# Recognition of a DUF2147 protein by an antibody Fv

The target is a DUF2147 domain-containing protein from Paraburkholderia, and the binder is an antibody Fv directed at a patch of its strands and loops.

Target sequence: MRRFALPFIATLYCATFSISSFAATSPEAIAGVWSCSGVDEHAGKFTEREVIRLVPGYHDAHSASFNATGTIAGDATYSGEGMVTDGIVVANFISTSDQTDHGILMGKIDPGTPIKMKGRYFETQQSKPNRGTETCTRTGD

Starting Fv: VH: EVKLEESGGGLVQPGGSMKLSCAASGFGVEYVQFDWVRQSPEKGLEWVAEIEKKSKGSATNYAESVKGRFTISRDDSRSVVYLQMNNLKPEDTGIYYCTGKGFVYWGQGTTLTVSS VL: DIVLTQSPASLAVSLGQRATISCRASESLLKDGVNELNWFQQKAGQPPKFLIYAGSALLSGVPARFSGSGSGTDFSLIIHPVEEDDTAVYFCQQKLRRPYTFGGGTKLEIK

In silico complex, binder last:
């Protein structure tokens, strides 16, 4: 057997290190339901529920494209599109009820259990610049 | 720290007037919608009036029971929201809450009693 | 005006058990995929506290033992496990259209 003429024994031990790490950092893991909280420079603290859906066929080992819907408690619903590449998230967003309320977000995935994201955004509200931060945890599929 | 503090409640005779104030701090007041909500044993929680954020023209809306008698307003430079109440009726009696950011922020309330 | 009917009017639940509070709307509250239904908690001598929005989404800092379910006209607030601190009156509210209306409230007591 010489199947050990292959590096089979080394493969056995290497496999235990590879699979666990790869699964924790898969870009497709961004899809699902996210619970977010943050601080908006102008309006203060907020809570948001985001639903992220993959764009079918637009992903590989390093990246995934997505669409998102976010609902902020006591405020508006937002739609957006973006991508994640090597744990870096970029997205646009726009209020579904007020197209002058739009912006961009950049964030970083923390691949723990549960998966988390920390992000910063910049937006224009009636031509006035605004910014904020948000921290999100994935809570469902 | 976000804080809403109502004042101006008290005892008033039917047909009288009263002005409530809501002092706001801890956030950018002009970027936030405000509402007045009242509470009584007979009617429970009842939405009274709203004033939109400045970017939406500070547009106002009222419950039918107070329309024409109550006026909500805001002074963003002073971080205060007002409720001017005219021609008061016994059924206006209750605790008046100032609430902000789509009912996320609430003050402790101020009591209005309309009685002879 | 959209009428919200809560049931039961009062509820007594043992510590650690499940409390379920119903809210029925006179018309569907679903708009553009979002249920415009909120839940509030009011403890004696305090203003209402916002717990749940969009039918099921928790505000930041609300314990995970609170959950919301339902869609359209039928909604539930679920508290499991019930704790001493949950003694309060619970209100649903619709924000689909003006005038925004509240349910009559459900009093939860720990027996």

The site takes in target residues H42 to R49 and T71 to T77, along with Q125, Q126 and K128. Numbering is sequential along each chain and follows no antibody scheme. All structures and binding changes here come from a model's predictions, not from measurement. Each variant is made from, and compared with, the best design so far, called the baseline.

## CDR-H1 and CDR-L2

The first variant combines heavy-chain Y31R with light-chain L59V+S60D. Heavy-chain Y31 rests against target H42, light-chain L59 lies on target A73, and light-chain S60 makes a backbone hydrogen bond to target T47. The combination is predicted to be very harmful, and the Fv can no longer be placed reliably. Putting charges at formerly neutral contacts may be responsible, but the effects cannot be separated.

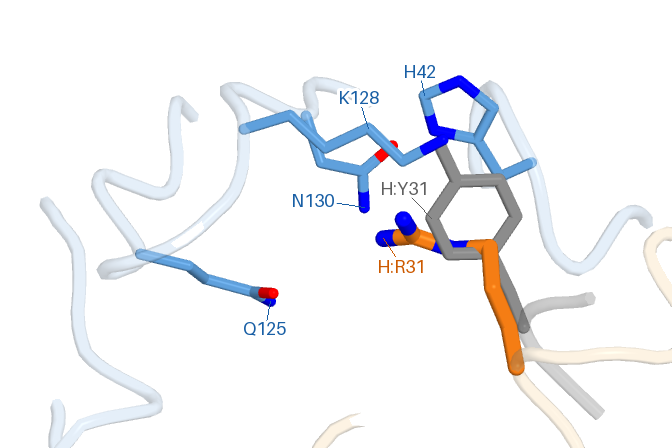
Heavy-chain Y31R is shown with the old side chain in gray, the new one in orange, and target H42, Q125, K128 and N130 in blue. Here and below, any dashes link polar atoms that lie close in one sampled model; a bond that most other predictions lack is treated as absent in the text.

## Around the target's G74 loop

Heavy-chain G102R replaces a CDR-H3 glycine that only grazes target G74. This is predicted to be harmful, and no dependable binding geometry emerges. A long, charged side chain may fit poorly so near the target's backbone, or the antibody loop may need glycine's flexibility.

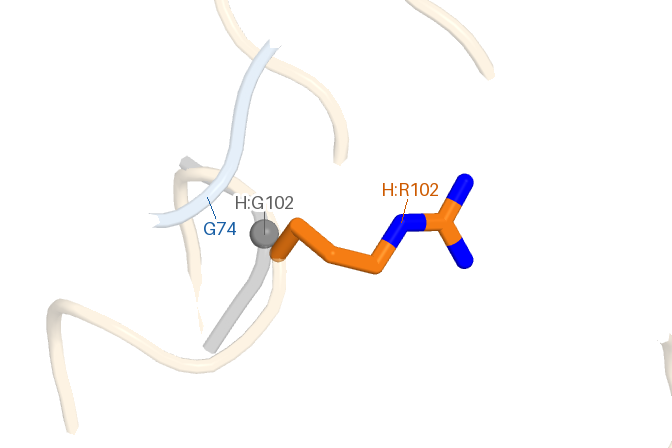
Heavy-chain G102R is shown with target G74.

The next variant joins heavy-chain G102L+Y105D to light-chain V34L. In the baseline, heavy-chain G102 skims target G74, heavy-chain Y105 hydrogen-bonds to the backbone of target A43, and light-chain V34 brushes target T71 and T77. The set is predicted to be harmful, so the starting Fv remains the baseline.

Heavy-chain L102 now lies against target G74, light-chain L34 against target T71, and heavy-chain V104 against target A73, while heavy-chain D105 makes no lasting contact. The added packing apparently fails to offset some other cost, perhaps the loss of the glycine or the aromatic ring.

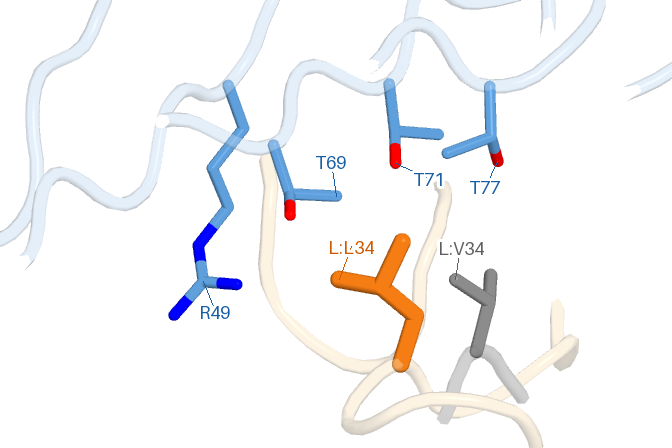
Light-chain V34L is shown with target R49, T69, T71 and T77.

Heavy-chain G57N is then combined with light-chain L59D+K95R. Heavy-chain G57 has no persistent contact, light-chain L59 lies on target A73, and light-chain K95 just reaches target G74. This variant is predicted to be helpful, and all three replacements enter the baseline.

Light-chain R95 settles against target G74 and hydrogen-bonds to its backbone, while light-chain D59 hydrogen-bonds to target T47. Heavy-chain V104 and light-chain F50 close in on target A73, and heavy-chain N57 finds no steady partner. The hydrogen bonds from heavy-chain K101 to target A43 and from light-chain S60 to target T47 are lost. A glycine leaves its backbone accessible, which plausibly suits arginine's flat, hydrogen-donating tip, and aspartate is a good acceptor for a threonine. No single replacement can be credited, however.

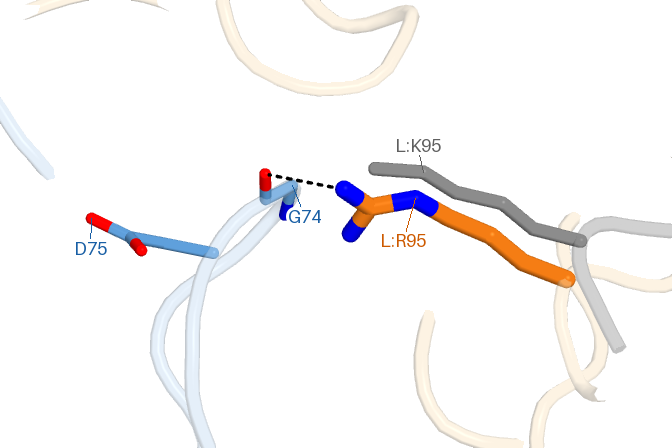
Light-chain K95R is shown with target G74 and D75.

## The target's strands and flanking loops

Light-chain Y53V replaces a framework tyrosine that spreads across target T47, E48, R49, T71, I72 and A73 and hydrogen-bonds to the backbone of E48 and R49. It is predicted to be severely harmful, leaving no credible docking. Valine probably lacks the reach to span these strands, and it has no hydroxyl to offer their backbone.

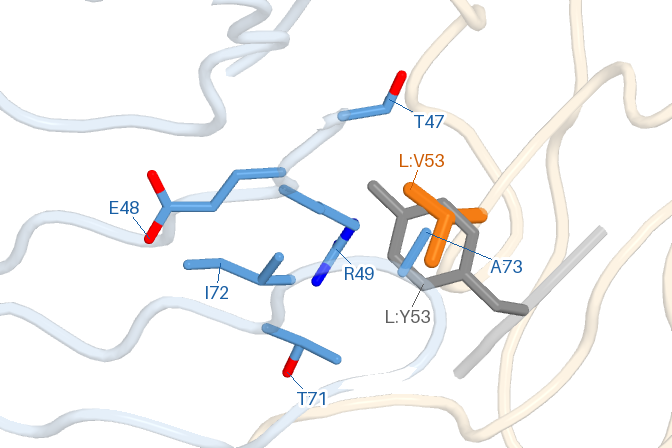
Light-chain Y53V is shown with target T47, E48, R49, T71, I72 and A73.

Heavy-chain Y31N removes the ring that sits against target H42 and A43. The replacement is predicted to be very harmful, and the placement of the Fv becomes uncertain. Because it is made alone, it suggests that this target loop needs a broad packing surface, which a small polar amide cannot supply.

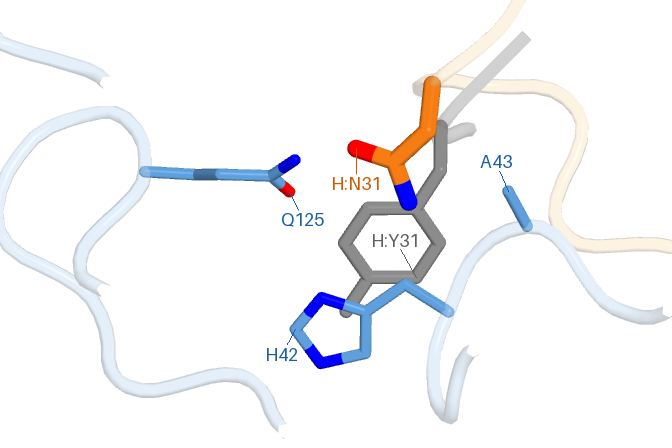
Heavy-chain Y31N is shown with target H42, A43 and Q125.

Heavy-chain G102S comes paired with light-chain V34I. The glycine lightly touches target G74, and in this baseline the valine leans on target T71. Although each replacement adds little bulk, the pair is predicted to be highly harmful. With no reliable complex to inspect, the cause is unclear, though either position may be sensitive to shape.

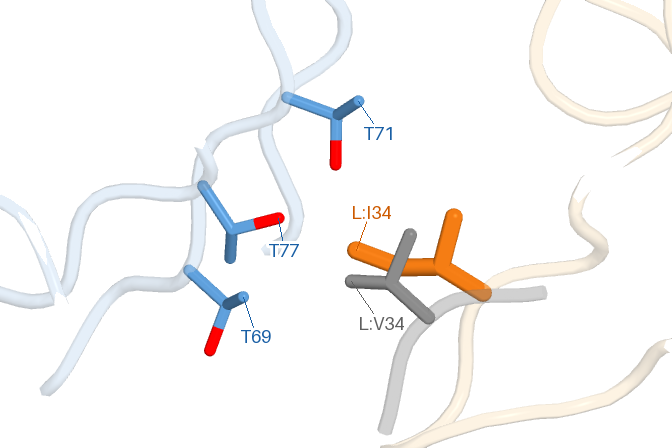
Light-chain V34I is shown with target T69, T71 and T77.

Heavy-chain Y31F+K101I+Y105F alters the residues facing the target's H42 to K45 stretch. Y31 covers target H42 and A43, K101 hydrogen-bonds to the backbone of target K45, and Y105 has only glancing contact with target A43 and K45. The variant is predicted to be very harmful and yields no settled arrangement. Each replacement removes a hydrogen-bonding group. Loss of the lysine's bond is one plausible cause, but a role for the hydroxyl of heavy-chain Y31 cannot be excluded.

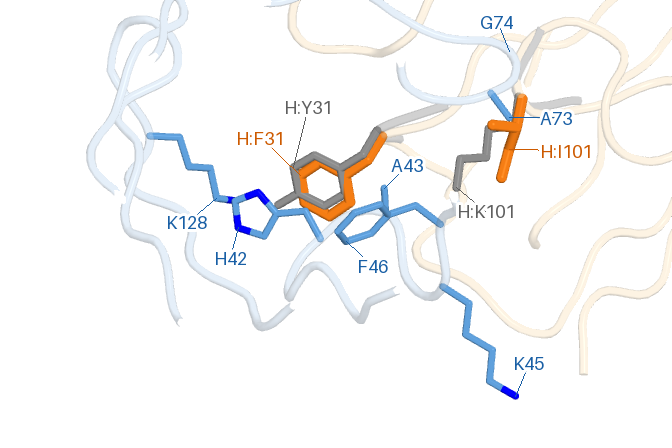
Heavy-chain Y31F+K101I is shown with target H42, A43, K45, F46, A73, G74 and K128.

Another variant joins heavy-chain Y31R+Y105F to light-chain Y53D. Heavy-chain Y31 sits on target H42 and A43, heavy-chain Y105 grazes target A43 and K45, and light-chain Y53 spans the strands. Together the replacements are predicted to be severely harmful, and no trustworthy complex results. Two well-packed rings give way to charges, and the aspartate may also be repelled by target E48.

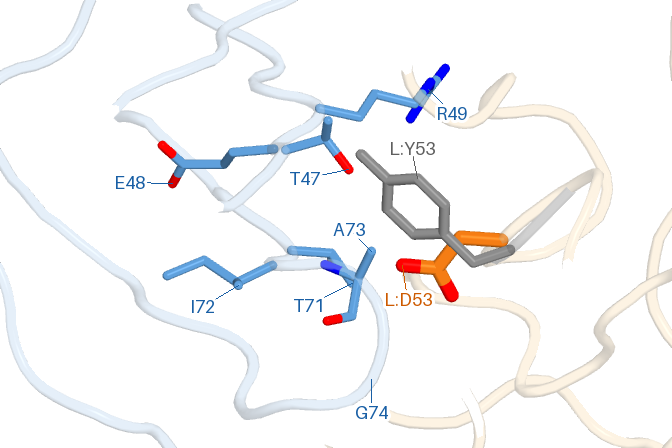
Light-chain Y53D, overlaid on the earlier design's pose, is shown with target T47 to R49 and T71 to G74.

Heavy-chain F27L is next paired with light-chain Y53R. The phenylalanine scarcely meets target A43, whereas the tyrosine covers target T47 to R49 and T71 to A73. The pair is predicted to be very harmful, with the Fv's position unresolved. Arginine can donate hydrogen bonds, but its flexible chain is probably a poor substitute for a rigid ring. The heavy-chain replacement may also contribute.

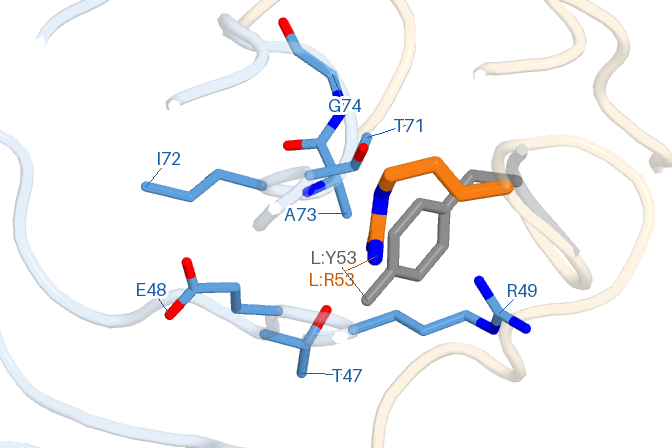
Light-chain Y53R, laid onto the earlier design's pose, is shown with target T47 to R49 and T71 to G74.

## CDR-H3 and CDR-H2

Heavy-chain G102N puts an amide where glycine skims target G74. It is predicted to be highly harmful, and the complex loses its definition. Every variant that replaces this glycine has fared worse, whether the substitute is charged, hydrophobic or polar. This suggests a need for glycine's backbone freedom or compactness, although only arginine and asparagine are tested alone.

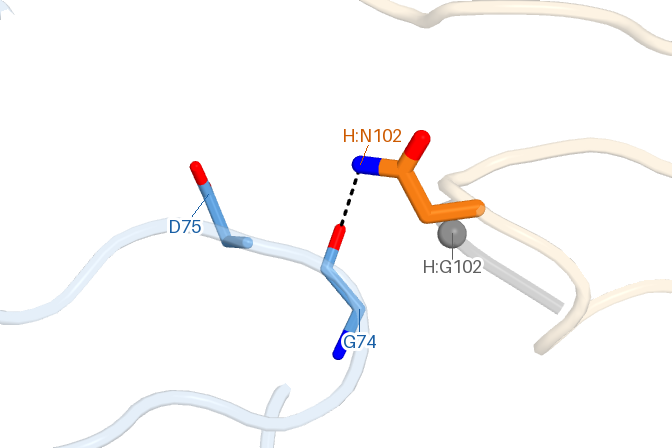
Heavy-chain G102N is shown with target G74 and D75.

Heavy-chain K54I+Y105F replaces a lysine lying close to the like charge of target K128, and the tyrosine that brushes target A43 and K45. The pair is predicted to be helpful, and both replacements are carried forward.

The new contacts are faint: heavy-chain I54 just reaches target Q126, and heavy-chain F105 just reaches target K45. Relief of repulsion between the lysines is therefore a likelier explanation than added packing, though neither replacement is isolated. The result also shows that heavy-chain Y105F, present in two earlier losing variants, can be accommodated.

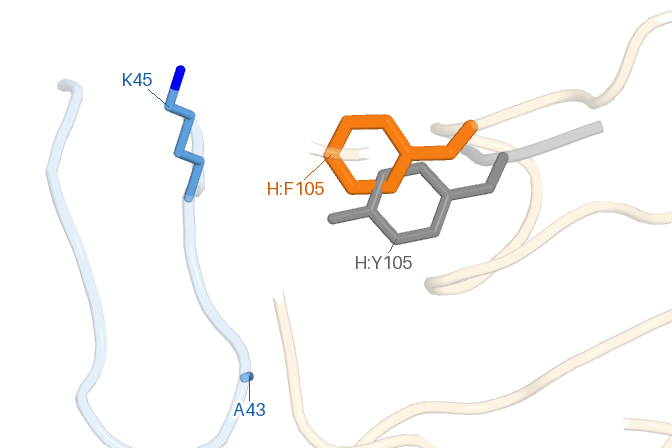
Heavy-chain Y105F is shown with target A43 and K45.

## The light-chain face

Light-chain V34S+Y53R+R95F changes the valine that grazes target T71 and T77, the tyrosine bonded to the backbone of target E48 and R49, and the arginine bonded to the backbone of target G74. The variant is predicted to be very harmful and cannot be docked with confidence. Phenylalanine cannot reproduce the arginine's hydrogen bonding, which may compound the loss of the tyrosine.

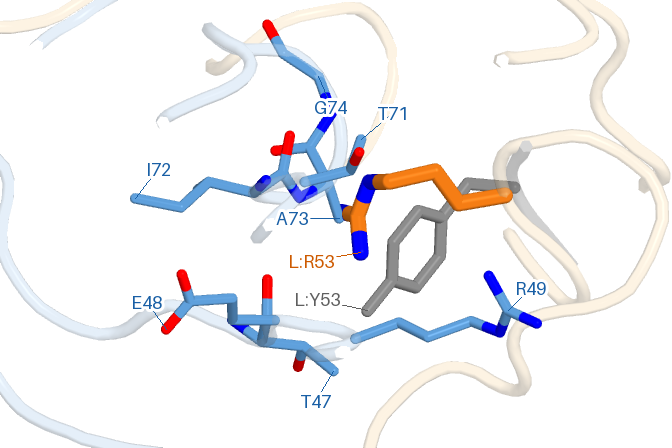
Light-chain Y53R, superimposed on the earlier design's pose, is shown with target T47 to R49 and T71 to G74.

Light-chain Y53K, made alone, replaces the ring lying across target T47, E48, R49, T71 and A73. It is predicted to be severely harmful, again without a reliable geometry. A positive charge near target E48 apparently does not compensate for the ring. Hydrophobic, acidic and basic substitutes have all fared badly, which points to a need for tyrosine's combination of flat surface and hydroxyl.

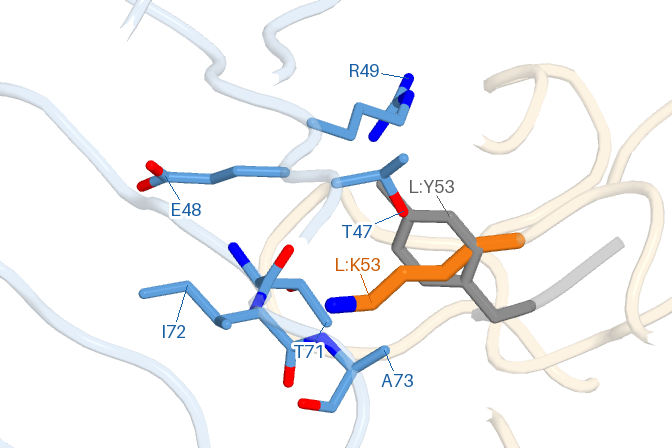
Light-chain Y53K is shown with target T47 to R49 and T71 to A73.

## The base of CDR-H1

Heavy-chain F34N changes a residue with no lasting contact with the target. The replacement is predicted to be helpful and joins the baseline. Heavy-chain N34 makes no steady contact either, but heavy-chain V2 and F105 now press against target K45, while heavy-chain K101 gives up its hydrogen bond to that residue's backbone. Direct contacts do not explain the gain, which may come from a shift in the neighbouring loops.

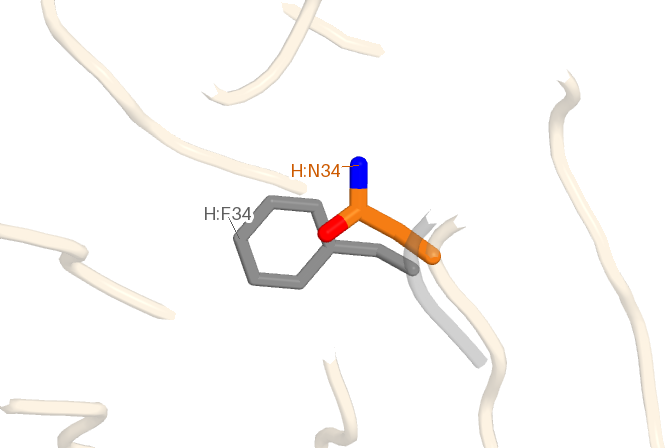
Heavy-chain F34N is shown with no target residue near enough to be drawn.

## The interface as a whole

The best design carries heavy-chain F34N+K54I+G57N+Y105F and light-chain L59D+K95R. It is predicted to bind far better than the starting Fv, and its interface is modelled with confidence.

Final Fv: VH: EVKLEESGGGLVQPGGSMKLSCAASGFGVEYVQNDWVRQSPEKGLEWVAEIEKISKNSATNYAESVKGRFTISRDDSRSVVYLQMNNLKPEDTGIYYCTGKGFVFWGQGTTLTVSS VL: DIVLTQSPASLAVSLGQRATISCRASESLLKDGVNELNWFQQKAGQPPKFLIYAGSALDSGVPARFSGSGSGTDFSLIIHPVEEDDTAVYFCQQRLRRPYTFGGGTKLEIK

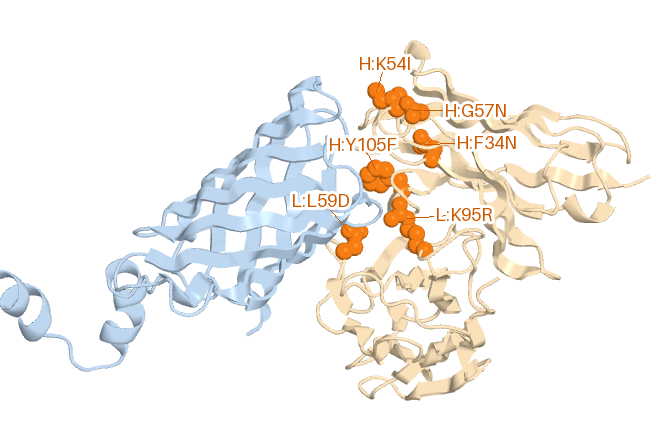
The final complex is shown with the target in pale blue, the binder in pale orange, and the side chains that differ from the start as orange spheres.

The predictions favor two aromatic anchors: light-chain Y53, lying across the target strands and bonding to the backbone of E48 and R49, and heavy-chain Y31, covering target H42 and A43. They also favor keeping glycine at heavy-chain position 102, beside target G74.

Around that target loop, the favored design combines basic and nonpolar side chains. Light-chain R95 bonds to the backbone of target G74 and D75, heavy-chain K53 and K101 form salt bridges with target D75, and heavy-chain V104 and light-chain F50 meet target A73. Elsewhere, light-chain D59 and S60 hydrogen-bond to target T47, heavy-chain S55 engages target Q125 and Q126, and heavy-chain V2 and F105 lie against target K45. These roles are read from the modelled complex and are not tested singly. Behind the interface, asparagine is preferred to phenylalanine at heavy-chain position 34.

The predictions argue against smaller or charged substitutes for either anchoring tyrosine, against adding a side chain at heavy-chain position 102 and, more tentatively, against a positive charge at heavy-chain position 54, next to target K128.